Designing a minibinder against a phage deoxynucleoside monophosphate kinase

The target is deoxynucleoside monophosphate kinase from an uncultured Caudovirales phage, possibly just one domain of it.

Target sequence: MLIGLSGYAQSGKDTVAKFLVDNHGFERIAFADKIKELLYEMNPTVGFEYDGGGWDLRYVVDRDGWDVAKLDPEVRRLLQDLGVGARKVFGDNHWVVEALKFLDRDKNYVITDVRFQNEADWIKSVYSGSVWRVERTGVDAVNNHISEHDLDNWDFDAYIHNNSTLEDLEFAVKTTLMARI

Starting minibinder: MKLLIEIKSDNFYFSLEETDDGKYDLYFKDKDGYDIYGEVDSDDEEKLDAVLRAFFRTMRAAER

In silico complex, binder last:
Amino acid sequence: MLIGLSGYAQSGKDTVAKFLVDNHGFERIAFADKIKELLYEMNPTVGFEYDGGGWDLRYVVDRDGWDVAKLDPEVRRLLQDLGVGARKVFGDNHWVVEALKFLDRDKNYVITDVRFQNEADWIKSVYSGSVWRVERTGVDAVNNHISEHDLDNWDFDAYIHNNSTLEDLEFAVKTTLMARI
Amino acid sequence: MKLLIEIKSDNFYFSLEETDDGKYDLYFKDKDGYDIYGEVDSDDEEKLDAVLRAFFRTMRAAER
Repeated sequence: MLIGLSGYAQSGKDTVAKFLVDNHGFERIAFADKIKELLYEMNPTVGFEYDGGGWDLRYVVDRDGWDVAKLDPEVRRLLQDLGVGARKVFGDNHWVVEALKFLDRDKNYVITDVRFQNEADWIKSVYSGSVWRVERTGVDAVNNHISEHDLDNWDFDAYIHNNSTLEDLEFAVKTTLMARI
Repeated sequence: MKLLIEIKSDNFYFSLEETDDGKYDLYFKDKDGYDIYGEVDSDDEEKLDAVLRAFFRTMRAAER
């Protein structure tokens, strides 16, 4: 079973993914994982100091992890440029294909970073998967970038409303999974 | 009342809400206007499971 999650930052989609992983035996995938792998192999110099110094990306990632490494503007720019650039050269589905290329049919997967219509369409049409929207009242897009809005009008297979307790969110995840959408 | 789940397509609409007095309200409507409503105490797990399965069977039939 393949489930993609869509939602604005702070909607609770990471909590939904955690419930699927922890309580229902799902494995987590991010489309960005292959972008990170490629950048890690390129090992560019990042974290520039005005003295002309910088750090090898592998060193920063190995020391601090990706969540901290991504705070550096150069790392963020390189990830974005690589992500966009590969789509321009190889096609819009490049990262989706690479992330899902070797899926095990006997396993359940949750994709935590579905942001573009082609990704949602690919999950549904090629893998017979489902794409869920996680919504929270008062949570808006971080910015006007297309990656924050491309799915605003997409017809999701389920809508999970995160406006109550954590226990209600867990129940909503379990119940939506029971619906097998 | 707090909306927890919506499942919708061109063929049907389903919702699950929690009432202020600790019940779940379930609603289904198909494209032909046939609808059903259910209400179950949130702590009656066996009845809740049975009612949810009945609603989801109806929903799957409408999807096909």

Every structure and binding outcome here comes from a computed prediction, and none is measured.

The first trial is L4M+I5T, after which the modelled complex is much less stable. Both sit on the binder's first strand. M4 keeps the backbone hydrogen bond to the target's H161, while T5 trades isoleucine's contact with target A172 and T175 for hydrogen bonds to Y159 and T176. The lost nonpolar contact may outweigh those bonds, and the starting design stays the baseline.

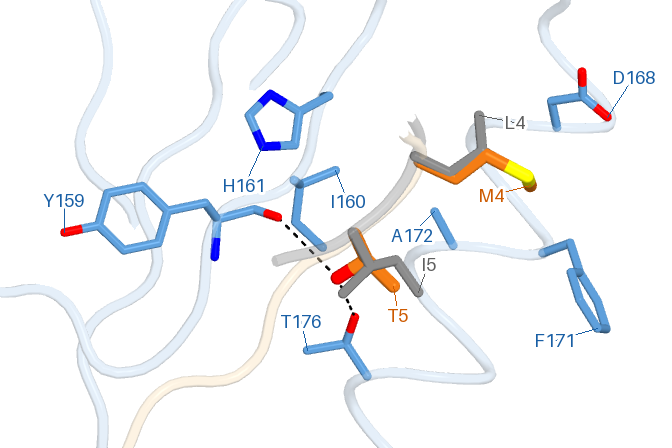
L4M+I5T near target Y159, H161, F171 and T176, with old side chains gray, new ones orange and target residues blue. Only one of the repeated predictions is pictured each time, with dashes for its possible hydrogen bonds; a bond that most other predictions lack is treated as absent in the text.

Consider L4V+I5F+K8E, which is predicted to worsen binding sharply. These first-strand positions normally meet the target's H161, A172, T175 and Y159, but the variant cannot be placed reliably. Phenylalanine may be too bulky at 5, though any of the edits could be responsible.

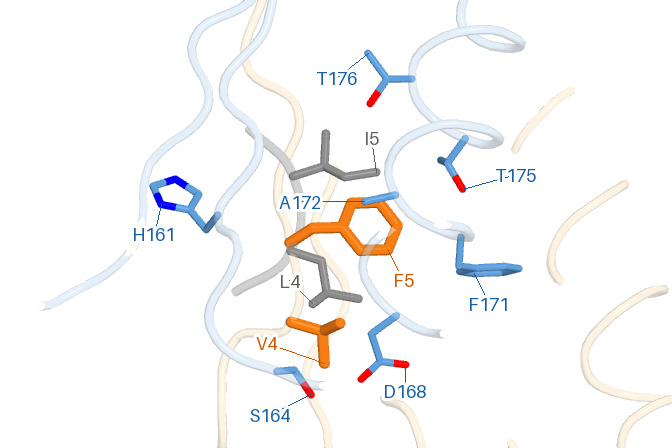
I5F and L4V near target H161, D168, A172 and T175.

Against the baseline, E6M+F56V likely loses on binding by a wide margin. M6 keeps the backbone bond to the target's Y159 but cannot make glutamate's hydrogen bond to H161. On the binder's helix, F56 spans target T175, M178 and A179, whereas the smaller valine reaches only M178.

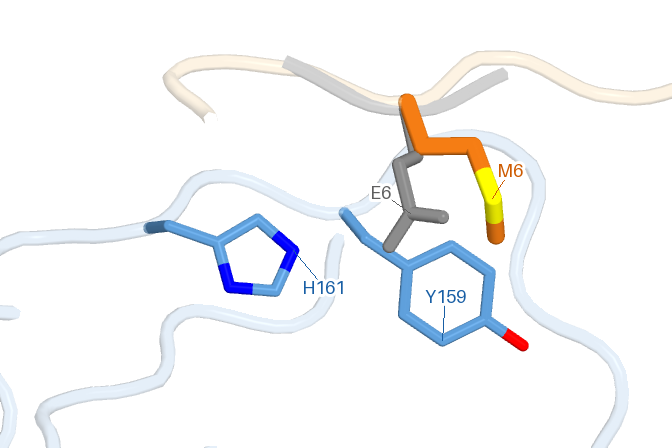
E6M beside target Y159 and H161.

Following L48N+L52T, predicted binding is greatly reduced. Both helix leucines become polar: N48 lets go of the target's F171, and T52 keeps M178 but loses T175. This face of the target seems to want hydrophobic cover.

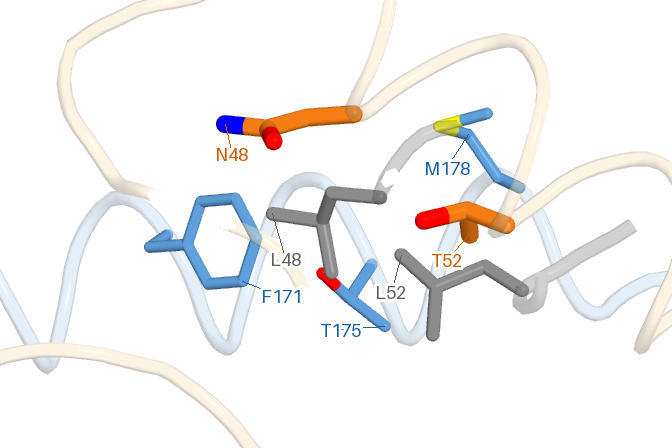
L52T and L48N facing target F171, T175 and M178.

The predicted effect of L4P+L52A on binding is strongly detrimental, and no dependable arrangement emerges. Proline lacks the backbone NH used in strand pairing, which could disrupt position 4's link to the target's H161. Alanine also offers target T175 and M178 far less surface than leucine.

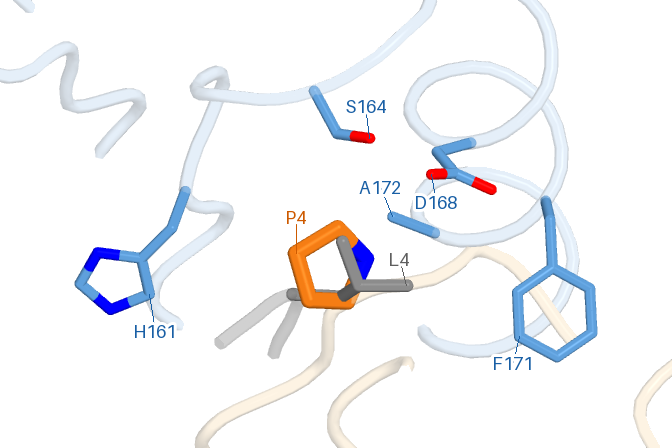
L4P laid onto the earlier design's pose, near target H161 and D168.

After E6K+I7E+L16M, the modelled complex is far less stable, and its geometry is uncertain. The edits reverse the charge beside the target's H161, put an acid where isoleucine meets A158 and I181, and alter a second-strand contact with F171. Burying that acid is a plausible cost.

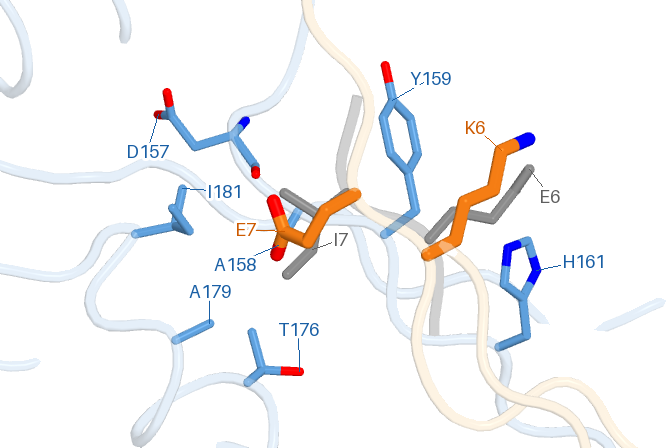
E6K and I7E laid onto the earlier design's pose, near target A158, Y159, H161 and I181.

Take K2Y+Y24R+L48M, which is expected to leave binding about the same. Y2 touches the target's N163 as well as S164. R24, on the third strand, adds a salt bridge to target D168, and both it and M48 retain contact with F171. These positions appear to have some latitude, but a tie leaves the baseline unchanged.

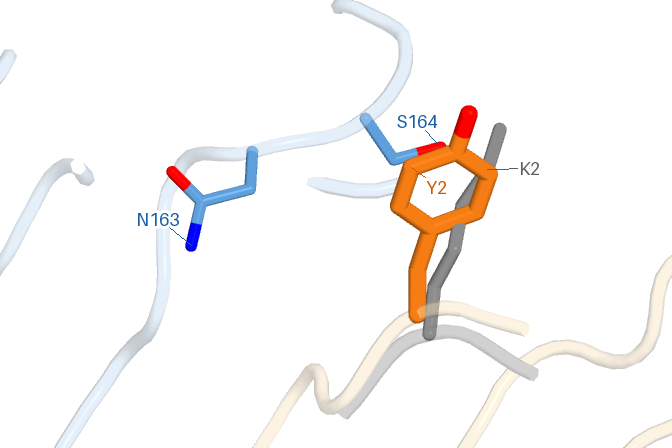
K2Y beside target N163 and S164.

Compared with the baseline, E6P+Y24L+L48V likely loses heavily on binding, with no trustworthy placement on the target. Proline at 6 may break the backbone pairing with target Y159, while the other edits shrink side chains that cover F171.

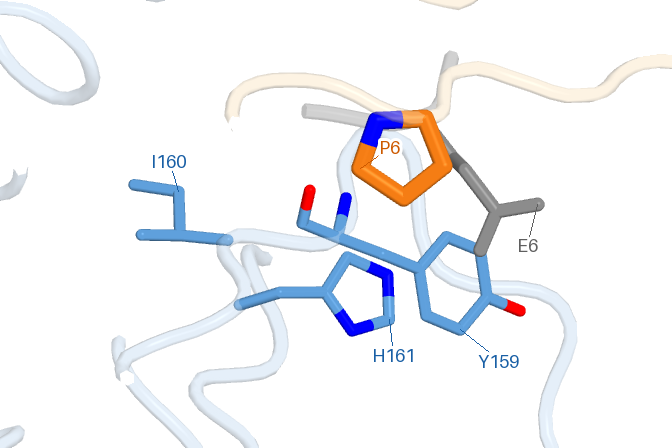
E6P laid onto the earlier design's pose, near target Y159, I160 and H161.

With K8W+F56M, computed binding falls steeply. Tryptophan rests against the target's Y159, as lysine does. Methionine holds target M178 and A179 but gives up T175, hinting that the broad ring at 56 matters, although W8 could share the blame.

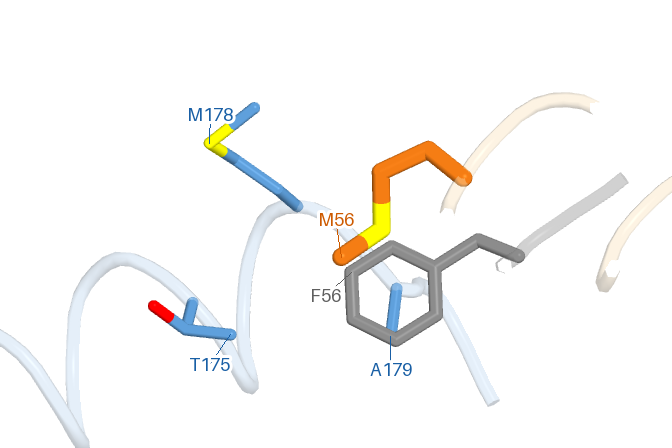
F56M against target T175, M178 and A179.

The effect of K8D+L16Y on predicted binding is very unfavorable, and the model settles on no convincing complex. Aspartate lacks the long chain that lysine lays against the target's Y159, and tyrosine may crowd the spot where leucine meets F171.

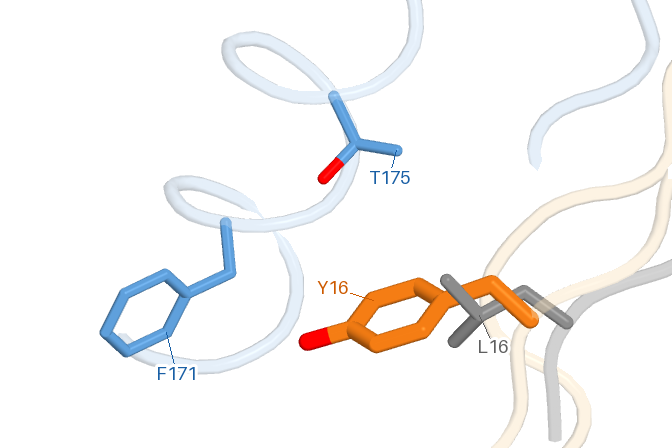
L16Y near target F171 and T175.

Following K8R+L52F+F56P, the predicted complex is much less stable. R8 gains a backbone bond to the target's D157, and F52 covers T175, M178 and A179. P56, however, has no lasting contact with the target, and proline probably distorts the binder's helix.

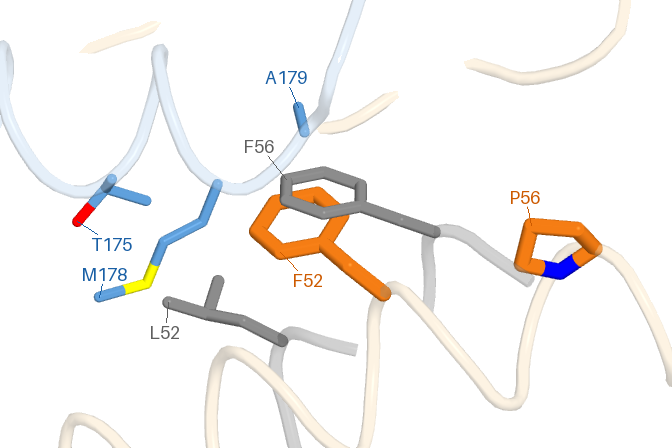
L52F and F56P near target T175, M178 and A179, with the old binder laid onto the new pose.

Now consider L4F+L16M, which is predicted to worsen binding. F4 keeps its bond to the target's H161 and extends to F171 and A172, while M16 stays against F171. Elsewhere, contacts both form and vanish, with binder L52 leaving target M178. The contacts offer no clear explanation for the decline.

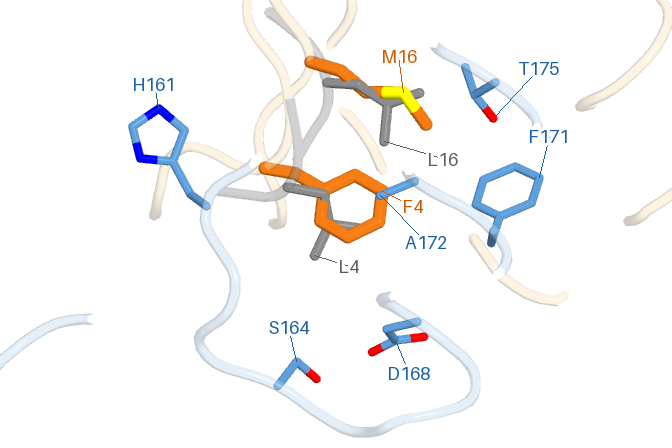
L4F and L16M near target H161, D168, F171 and A172.

Against the baseline, E6L+L48E+L52V likely loses badly on binding, and its position on the target is unresolved. Leucine cannot offer glutamate's hydrogen bond to target H161, E48 brings a charge to F171, and valine shortens the reach toward T175 and M178. Each could contribute.

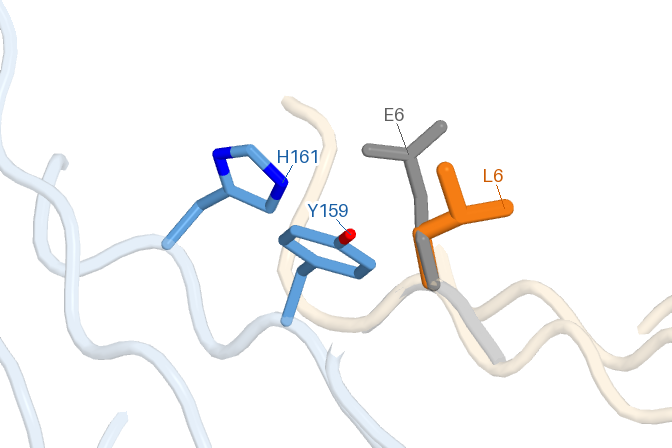
E6L beside target Y159 and H161.

Following E6S+F56R, predicted binding is reduced. Serine preserves the hydrogen bonds to the target's Y159 and H161 but offers them less surface. Arginine replaces phenylalanine's broad nonpolar contact with a bond to the backbone of target M178. Retaining the H161 bond may be why this loss is milder than with E6M+F56V, though position 56 differs too.

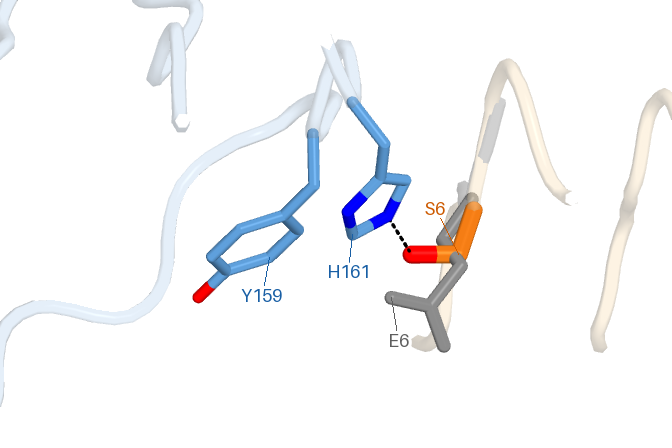
E6S beside target Y159 and H161.

The computed effect of I5D+M59V on binding is severely detrimental, leaving no credible bound structure. Aspartate puts a charge where isoleucine nestles against the target's A172 and T175, which is probably costly. Valine shortens the helix side chain that reaches target I181.

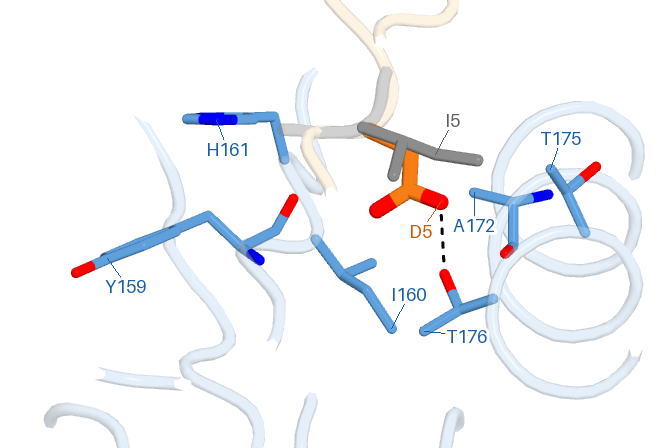
I5D near target I160, A172, T175 and T176.

After I5L+F12Y, the modelled complex is more stable, and this design becomes the baseline. L5 keeps the target's T175 and exchanges A172 for T176, while Y12, on the second strand, only grazes I181. Binder L16 also reaches target T175, and binder Y24 bonds to D168, but both contacts appear in losing variants too. Leucine may simply fit better than isoleucine, threonine, phenylalanine or aspartate, though its share cannot be separated from tyrosine's.

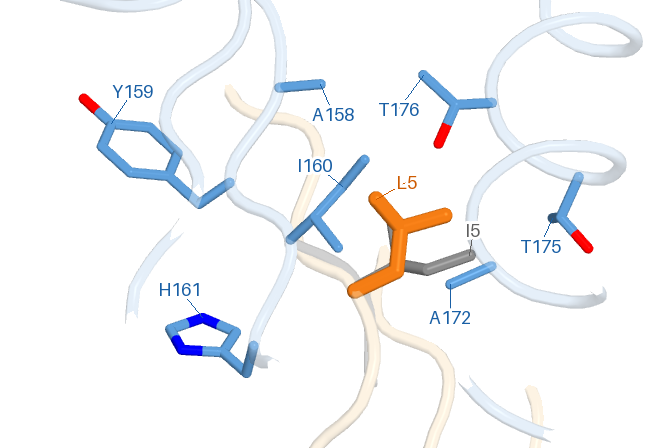
I5L among target I160, A172, T175 and T176.

Consider K2T+L16I+E18K, which is predicted to improve binding. T2 shifts from the target's S164 to N163, and I16 keeps F171 and T175. On the second strand, E18 bonds to target S164 but sits near the like-charged D168, whereas K18 forms a salt bridge with that aspartate. Turning repulsion into attraction is the likeliest explanation, although no variant tests it alone. All three edits join the baseline.

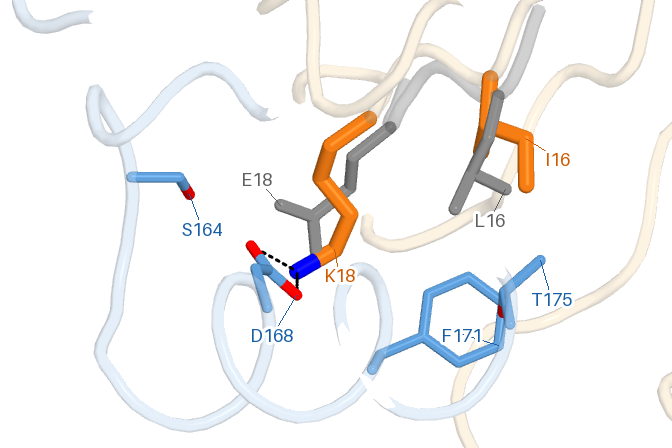
L16I and E18K near target S164, D168, F171 and T175.

Against this baseline, L52G+M59R likely loses by a long way on binding. Binder L52 now lies against the target's F171, and glycine gives that up, merely brushing T175, M178 and A179. R59 reaches target I181, but binder F56 loses T175. Glycine probably leaves a gap and loosens the helix, and both edits are dropped.

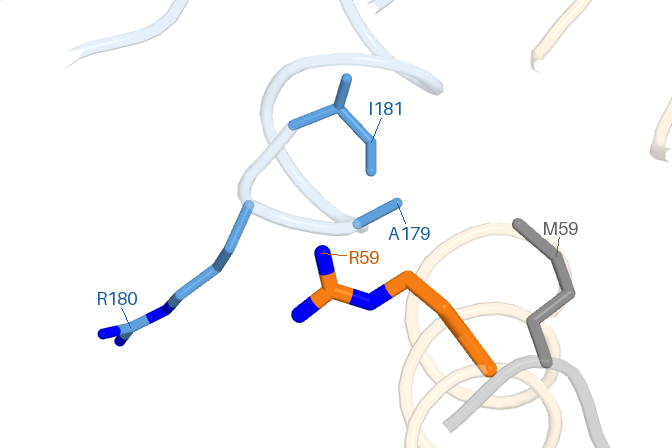
M59R near target A179, R180 and I181.

The best design carries K2T+I5L+F12Y+L16I+E18K. It is predicted to bind far better than the start, with a confidently modelled interface.

Final minibinder: MTLLLEIKSDNYYFSIEKTDDGKYDLYFKDKDGYDIYGEVDSDDEEKLDAVLRAFFRTMRAAER

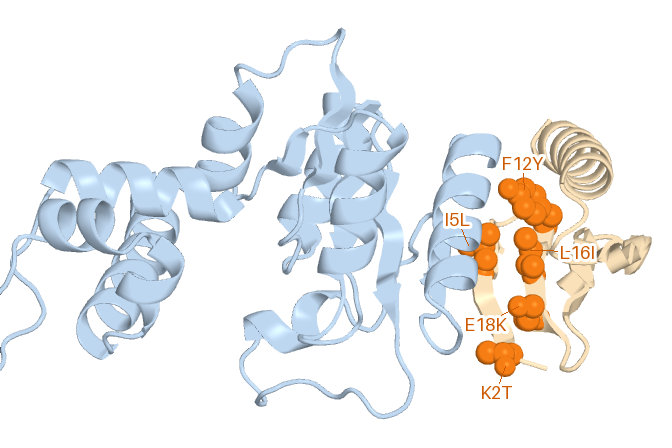
The final complex, with the target pale blue, the binder pale orange and side chains that differ from the start as orange spheres.

The predictions favor a binder whose first strand pairs with the target's, through backbone bonds from position 4 to H161 and position 6 to Y159. They favor keeping leucine at 4, a hydrogen-bonding glutamate at 6, isoleucine at 7 against target I181, and the long lysine at 8 along Y159.

Over the target's helix, they favor hydrophobic side chains: leucine at 5 and isoleucine at 16 against T175, residues 16, 24, 48 and 52 around F171, and phenylalanine at 56 across T175, M178 and A179. Target D168 appears to suit a positive neighbor such as lysine at 18, while binder positions 2, 24 and 48 tolerate some variation.

Since edits always come in groups, the warnings are inferences too. The predictions argue against proline in the pairing strand or helix, acids at 5, 7 or 48, small or polar residues at 52, and replacing the ring at 56.